# Designing a minibinder against a DUF2835 domain-containing protein

The target was a DUF2835 domain-containing protein from Gammaproteobacteria.

Target sequence: MNNTTTNSTYYFFSINVPYSQCEALYSPSAPNVVLVADNGVKVQVPTSRLRQFITSQGVKGRFRMTVNAQLKIVAFERVR

Starting binder sequence: MKEIGLKFIKENDDGTITVTLFAVVTDDPEDKRRVRRRLRRKARRVAKKYIGEGFELLYDHSFELNNVIQNTLTFKRKKQ

Predicted starting complex, target first:
Amino acid sequence: MNNTTTNSTYYFFSINVPYSQCEALYSPSAPNVVLVADNGVKVQVPTSRLRQFITSQGVKGRFRMTVNAQLKIVAFERVR
Amino acid sequence: MKEIGLKFIKENDDGTITVTLFAVVTDDPEDKRRVRRRLRRKARRVAKKYIGEGFELLYDHSFELNNVIQNTLTFKRKKQ
């Protein structure tokens, strides 16, 4: 939670990527993946942000992406 | 079925240009096949445009992840 005076924007994603699709997250020729947020917005997310969440089950969970006032991604975090 | 042919265009710090084509797909194999064909056709048009403008295609990568199929193309400007 951002409790400052900044105008951060949050995007939420439900991700259910099977392990068989995770190899794409390591491709140097595609450094970003397009995800669709809960509000329908399509955003590019660096694949490095997703790689840290890979398990034998793939990438599964609910995530929050934080974007600052300059439209830069400053966080990508698993939420409960 | 949601076949959205959107794109992102980014000029990278090294002067290369990355174009990401994408569409949201359902789990229906026919939907995926149709989307892949449409994205491939769009990718050919984009490559023709940039090559005609003096670029060289470095990467052309396609994958599916989290109900999105994307095709990422990276171009390098040829020396003038």

All structures and outcomes below were predicted by computation, not measured.

## 1. L65F

With L65F, computed binding went up. On the binder's third strand, L65 had rested against target V17, L25 and V33. Phenylalanine kept V17 and L25, gave up V33, and reached I15, Q21, L35 and L50. The larger ring probably filled this mostly hydrophobic patch more completely. This mutant became the parent, the design on which further changes were made and judged.

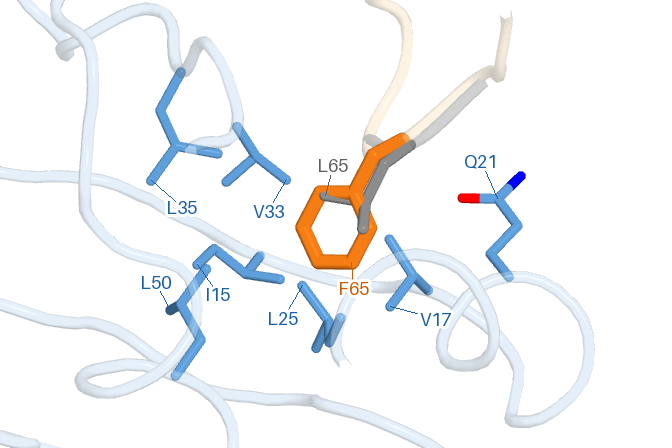
L65F, with the old side chain gray, the new one orange, and target residues including I15, V17, L25, L35 and L50 blue. Each close-up shows one of several predicted models, with close polar atoms joined by dashes; the discussion ignores those that don't recur across predictions.

## 2. E64Q/V68A

The E64Q/V68A mutant ranked far worse than the parent. Binder position 64 only grazed target Q21 as either glutamate or glutamine. Binder V68 had packed against target V34, which the shorter alanine hardly reached, and binder F65 also lost target I15. Reduced hydrophobic packing was a likely cause, although removing the charge at 64 may have contributed. Neither change was kept.

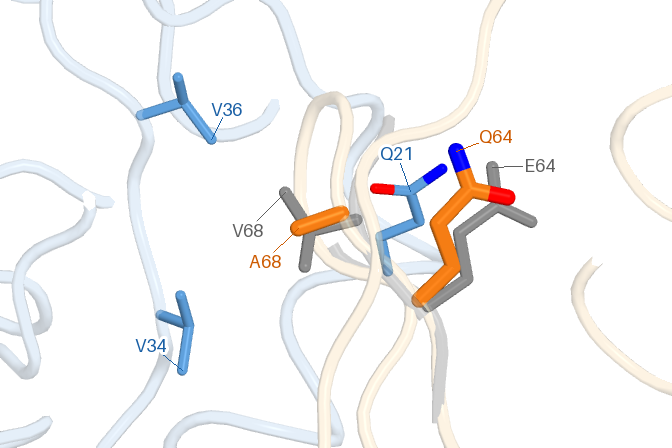
E64Q/V68A beside target Q21, V34 and V36.

## 3. F63Y

F63Y was predicted to diminish binding sharply. In the parent, F63 on the third strand lay against target A24, A30 and V33, all small and nonpolar. The mutant could not be placed reliably on the target, so its contacts were unknown. Tyrosine adds only a hydroxyl, which may have lacked room or a hydrogen-bond partner here. The parent kept F63.

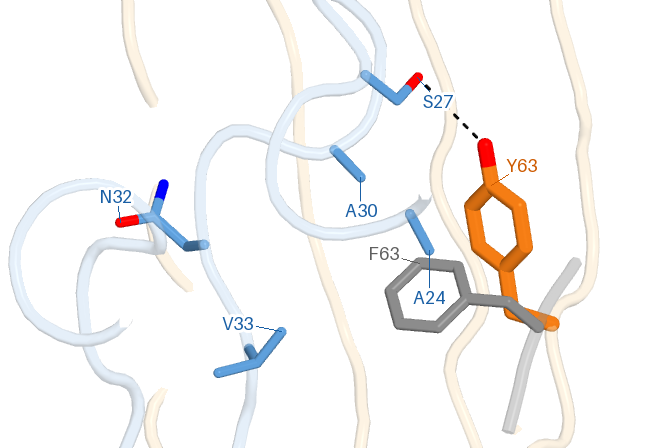
F63Y among target A24, S27, A30, N32 and V33.

## 4. N66H

The predicted effect of N66H was negative. From a binder loop, N66 had hydrogen-bonded to the backbone of target S14 and N16 while touching I15 and V17. Histidine preserved that packing and the S14 bond but lost the N16 bond, and binder F65 slipped off target I15. An asparagine amide can donate and accept hydrogen bonds at once, with a geometry the ring apparently matched only in part. N66 stayed.

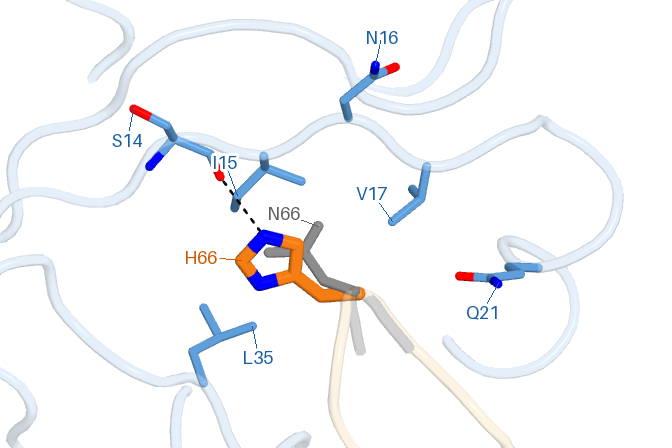
N66H beside target S14, I15, N16, V17 and Q21.

## 5. F8I/F65T

Computed binding went down steeply with F8I/F65T, and the pair was dropped. Binder F8, on the first strand, had covered target V34, V43 and Q44, while binder F65 occupied the patch around target V17 and L25. No dependable bound arrangement emerged for the mutant. Replacing both rings with smaller, branched side chains, one of them polar, probably removed too much packing, but their shares could not be separated.

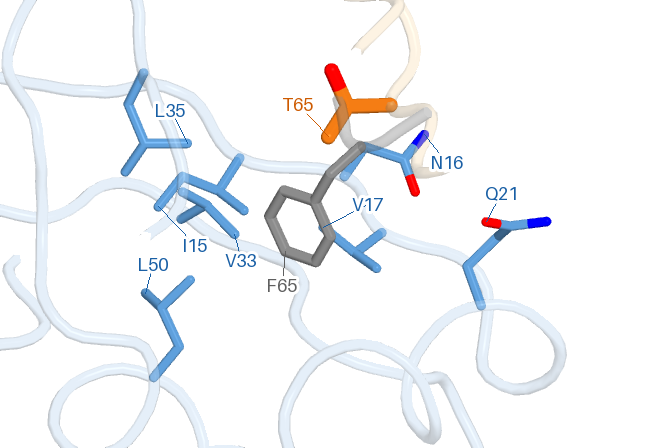
F65T with target I15, V17, Q21, V33, L35 and L50.

## 6. Y59R/N66T

Y59R/N66T ranked much lower than the parent. Arginine at binder position 59 touched target S29, as tyrosine had, and binder H61 gained a contact there too. Threonine at 66 retained only the packing against target I15, losing V17 and the hydrogen bonds to S14, N16 and Q21. Those losses offered the readiest explanation, though the new charge at 59 could also have mattered. The parent stood.

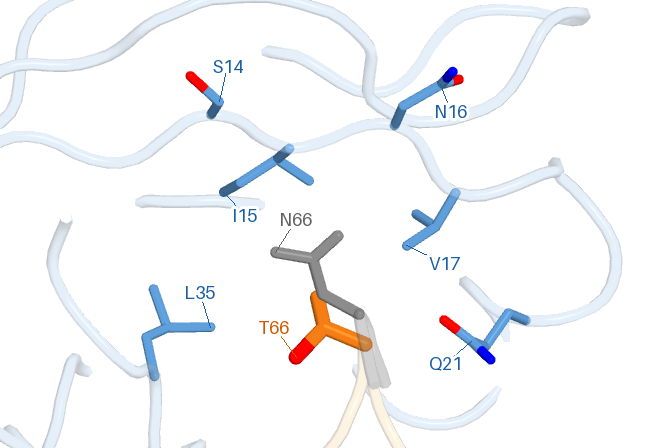
N66T near target S14, I15, N16, V17 and Q21.

## 7. F63V/V68G

For F63V/V68G, the predicted effect was strongly negative. Binder V63 still reached target A24 but fell short of A30 and V33, and glycine at 68 had no side chain to offer target V34. Elsewhere, binder F22 gained target V36 while binder F8 lost target V43. Both changes removed nonpolar bulk, plausibly leaving the interface underfilled, and both were discarded.

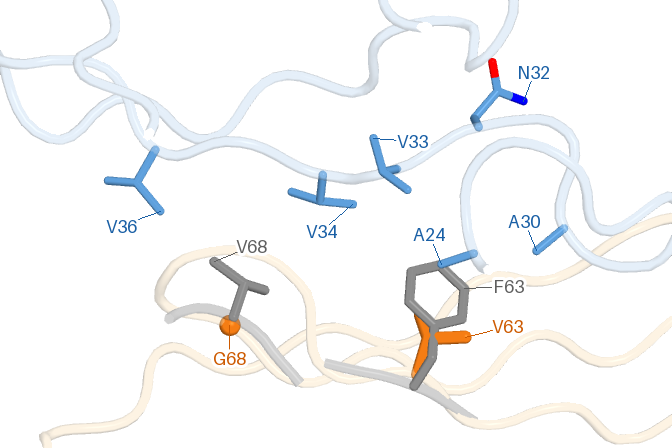
F63V/V68G facing target A24, A30, V33, V34 and V36.

## 8. F63N

F63N sent computed binding far down. The binder ring that had covered target A24, A30 and V33 became a small polar amide, and the prediction gave no trustworthy placement for the mutant. These target side chains offer an amide no hydrogen bonds, so asparagine probably sacrificed packing for nothing in return. It was not retained.

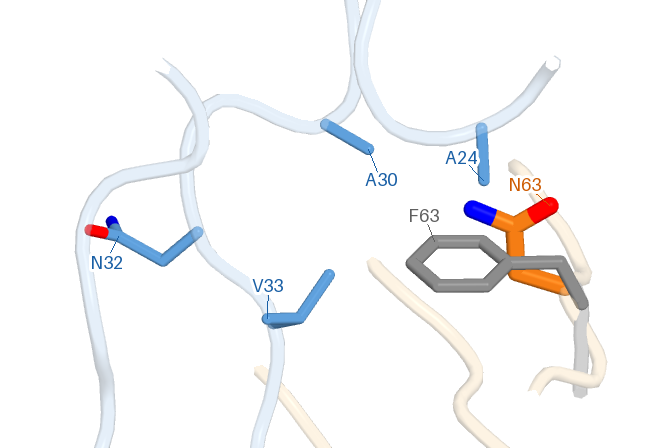
F63N laid onto the parent's pose, with target A24, A30, N32 and V33.

## 9. F22W/F63R

The F22W/F63R pair ranked far lower and was set aside. Binder F22, on the second strand, had leaned on target V34 and K42, and binder F63 on target A24, A30 and V33. How the mutant sat on the target was uncertain. A charge at 63 would be expected to suit that nonpolar surface poorly, while the effect of the bulkier tryptophan remained unresolved.

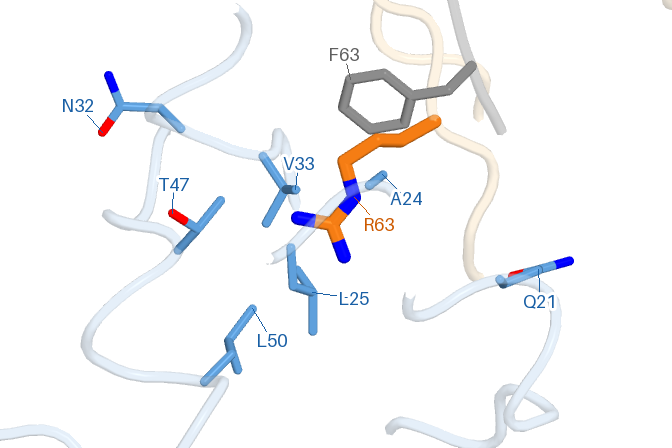
F63R overlaid on the parent's pose, near target Q21, A24, L25 and V33.

## 10. E64D/N66S

E64D/N66S was predicted to diminish binding greatly. Binder D64, like the glutamate before it, only brushed target Q21. Binder S66 kept the hydrogen bond from its own backbone to Q21 but lost the bonds to target S14 and N16 and the packing on I15 and V17. Binder F8 also lost target V43. Serine was probably too short to replace asparagine, though it was not tested alone. The parent was unchanged.

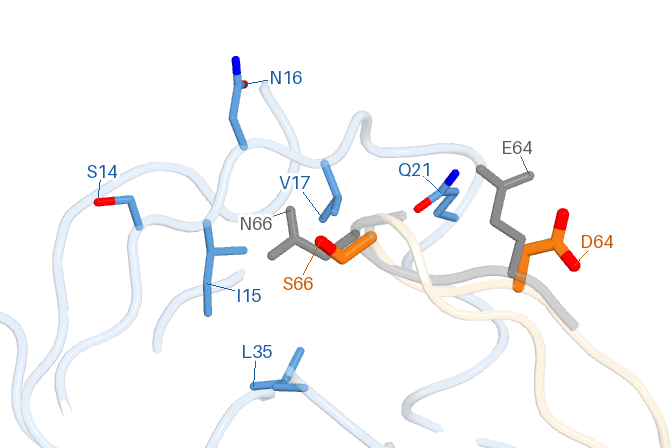
E64D/N66S alongside target S14, I15, N16, V17 and Q21.

## 11. F63Y/Q70T

With F63Y/Q70T, computed binding went down by a wide margin. Besides the nonpolar contacts of F63, the parent had used Q70 on its fourth strand to hydrogen-bond to the backbone of target N32 and V34 and to touch V33. The mutant's placement was too doubtful to reveal new contacts. Because F63Y alone had already been very costly, this rejected pair said little about threonine at 70.

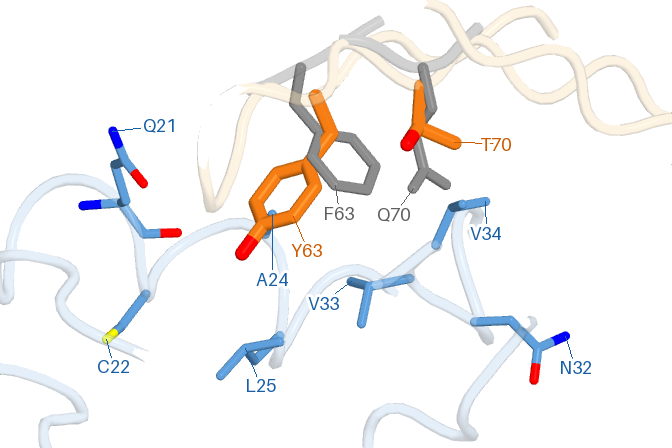
F63Y/Q70T laid onto the parent's pose, with target A24, N32, V33 and V34.

## 12. F63Y/N66D

F63Y/N66D ranked much worse, and neither change was carried forward. There was no reliable model of the complex to compare with the parent's. Aspartate resembles asparagine in shape, but its charged side chain cannot donate a hydrogen bond, which might have disturbed the pairing with the backbone of target S14 and N16. However, F63Y could have accounted for the result by itself.

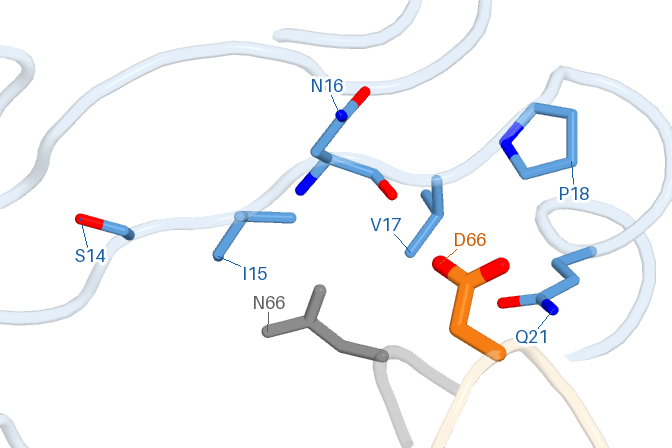
N66D superimposed on the parent's pose, beside target S14, I15, N16 and V17.

## 13. F22Y/Q70D

The predicted effect of F22Y/Q70D was large and negative. Binder Y22 preserved the contacts with target V34 and K42. Binder D70, however, merely skimmed target N32, losing glutamine's bonds to the target backbone and its packing on V33. The hydrogen bond from binder T20 to target Q44 also disappeared. The shorter, charged aspartate seemed the likelier cause, without clearing tyrosine. Both changes were dropped.

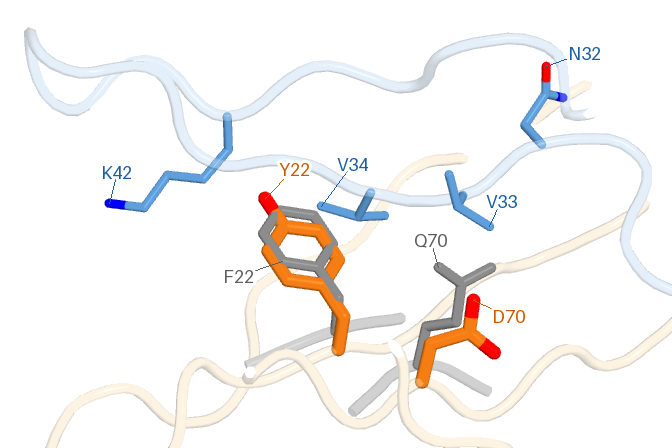
F22Y/Q70D with target N32, V33, V34 and K42.

## 14. Y59L/F65L

Y59L/F65L ranked lower than the parent and was not kept. Binder L59 still touched target S29, now joined by binder H61. Leucine at 65 returned to its original contacts with target V17, L25 and V33, giving up I15, Q21, L35 and L50. Binder F63 and Q70 also lost target V33, and binder N66 lost its bond to target Q21. This agreed with the first mutant in suggesting that the patch suited a larger ring.

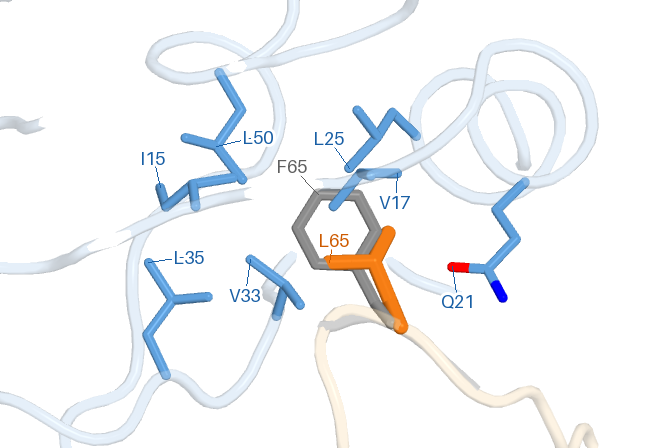
F65L amid target I15, V17, Q21, L25, V33, L35 and L50.

## 15. H61K/T72H

H61K/T72H was predicted to boost binding. Binder H61 had touched target S27 and A30, and lysine kept only A30. On the fourth strand, T72 had hardly reached target S29 and A30, whereas histidine settled against A30. Binder F8 gained target K42, and binder Q70 shifted its packing from target V33 to V34.

Hydrogen bonds were also lost, from binder T20 to target Q44 and from binder Q70 to target N32. Closer packing at 72 may have helped, but these mixed contacts did not clearly explain the gain. The double mutant became the new parent.

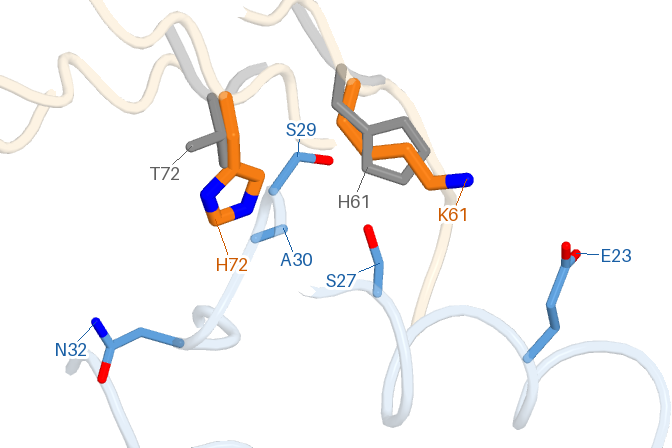
H61K/T72H near target S27, S29, A30 and N32.

## 16. Y59M/E64Y

Computed binding went down heavily with Y59M/E64Y. Methionine at binder position 59 maintained the contact with target S29, and tyrosine at 64 packed against target Q21, which glutamate had only grazed. Binder K61 lost target A30. These modest shifts did not account for so large a drop, and the parent was retained.

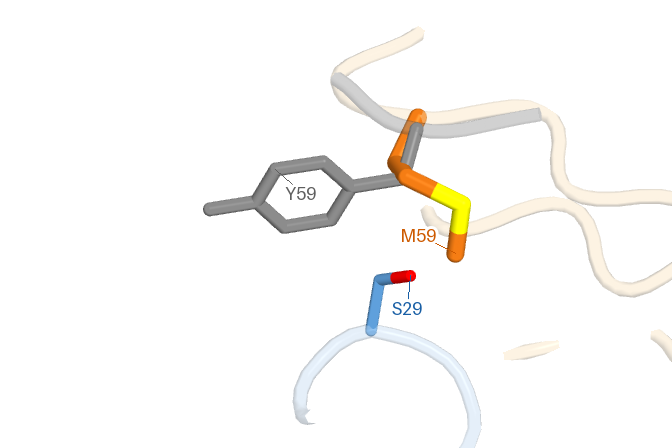
Y59M next to target S29.

## 17. M1N/L6E

The M1N/L6E mutant ranked higher than the parent. Neither M1 nor L6, in the binder's N-terminal loop, had made lasting contact with the target. Now the backbone of N1 hydrogen-bonded to target K72, and E6 formed a salt bridge with target K42. The backbones of binder K2 and E3 also bonded to target Q44, and E3 lay against target I73. Charge pairing may have helped settle the loop along the target's strand, but neither change was tested alone. Both were kept.

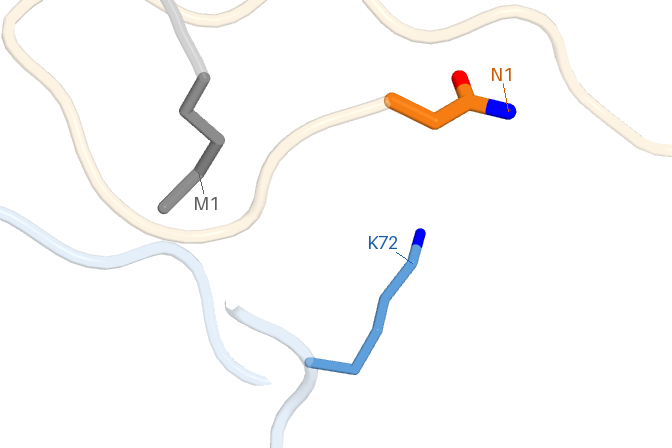
M1N beside target K72, with the old binder laid onto the new pose.

## The final design and what the predictions favor

The best design carried M1N/L6E/H61K/L65F/T72H. It ranked far better than the start, and its interface was predicted with confidence.

Final binder sequence: NKEIGEKFIKENDDGTITVTLFAVVTDDPEDKRRVRRRLRRKARRVAKKYIGEGFELLYDKSFEFNNVIQNHLTFKRKKQ

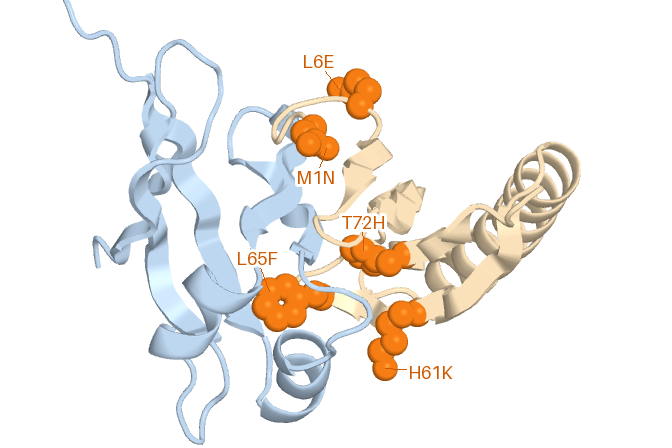
The final complex, with the target pale blue, the binder pale orange, and side chains that differ from the start as orange spheres.

The predictions favored phenylalanine at binder positions 63 and 65, the first over target A24, A30 and V33 and the second in the patch around I15, V17, L25, L35 and L50. Single changes supported both choices. Binder F8, F22 and V68 added nonpolar cover around target V34, though these positions were changed only in pairs.

Beside this core, the favored side chains were amides able to reach the target backbone: N66 for target S14 and N16 and, less certainly, Q70 for target V34. At the edges, K61 with H72 was favored near target A30, as was N1 with E6, which placed an acid by target K42. In the final model, that binder loop also set I4 against target Y11, V41, V43 and V67.

The predictions argued against replacing F63, even with tyrosine, against exchanging N66, and against pairs that shortened the side chain at 65, 68 or 70. Changes at 59 and 64 appeared only in pairs that ranked lower, so their own preferences remained open.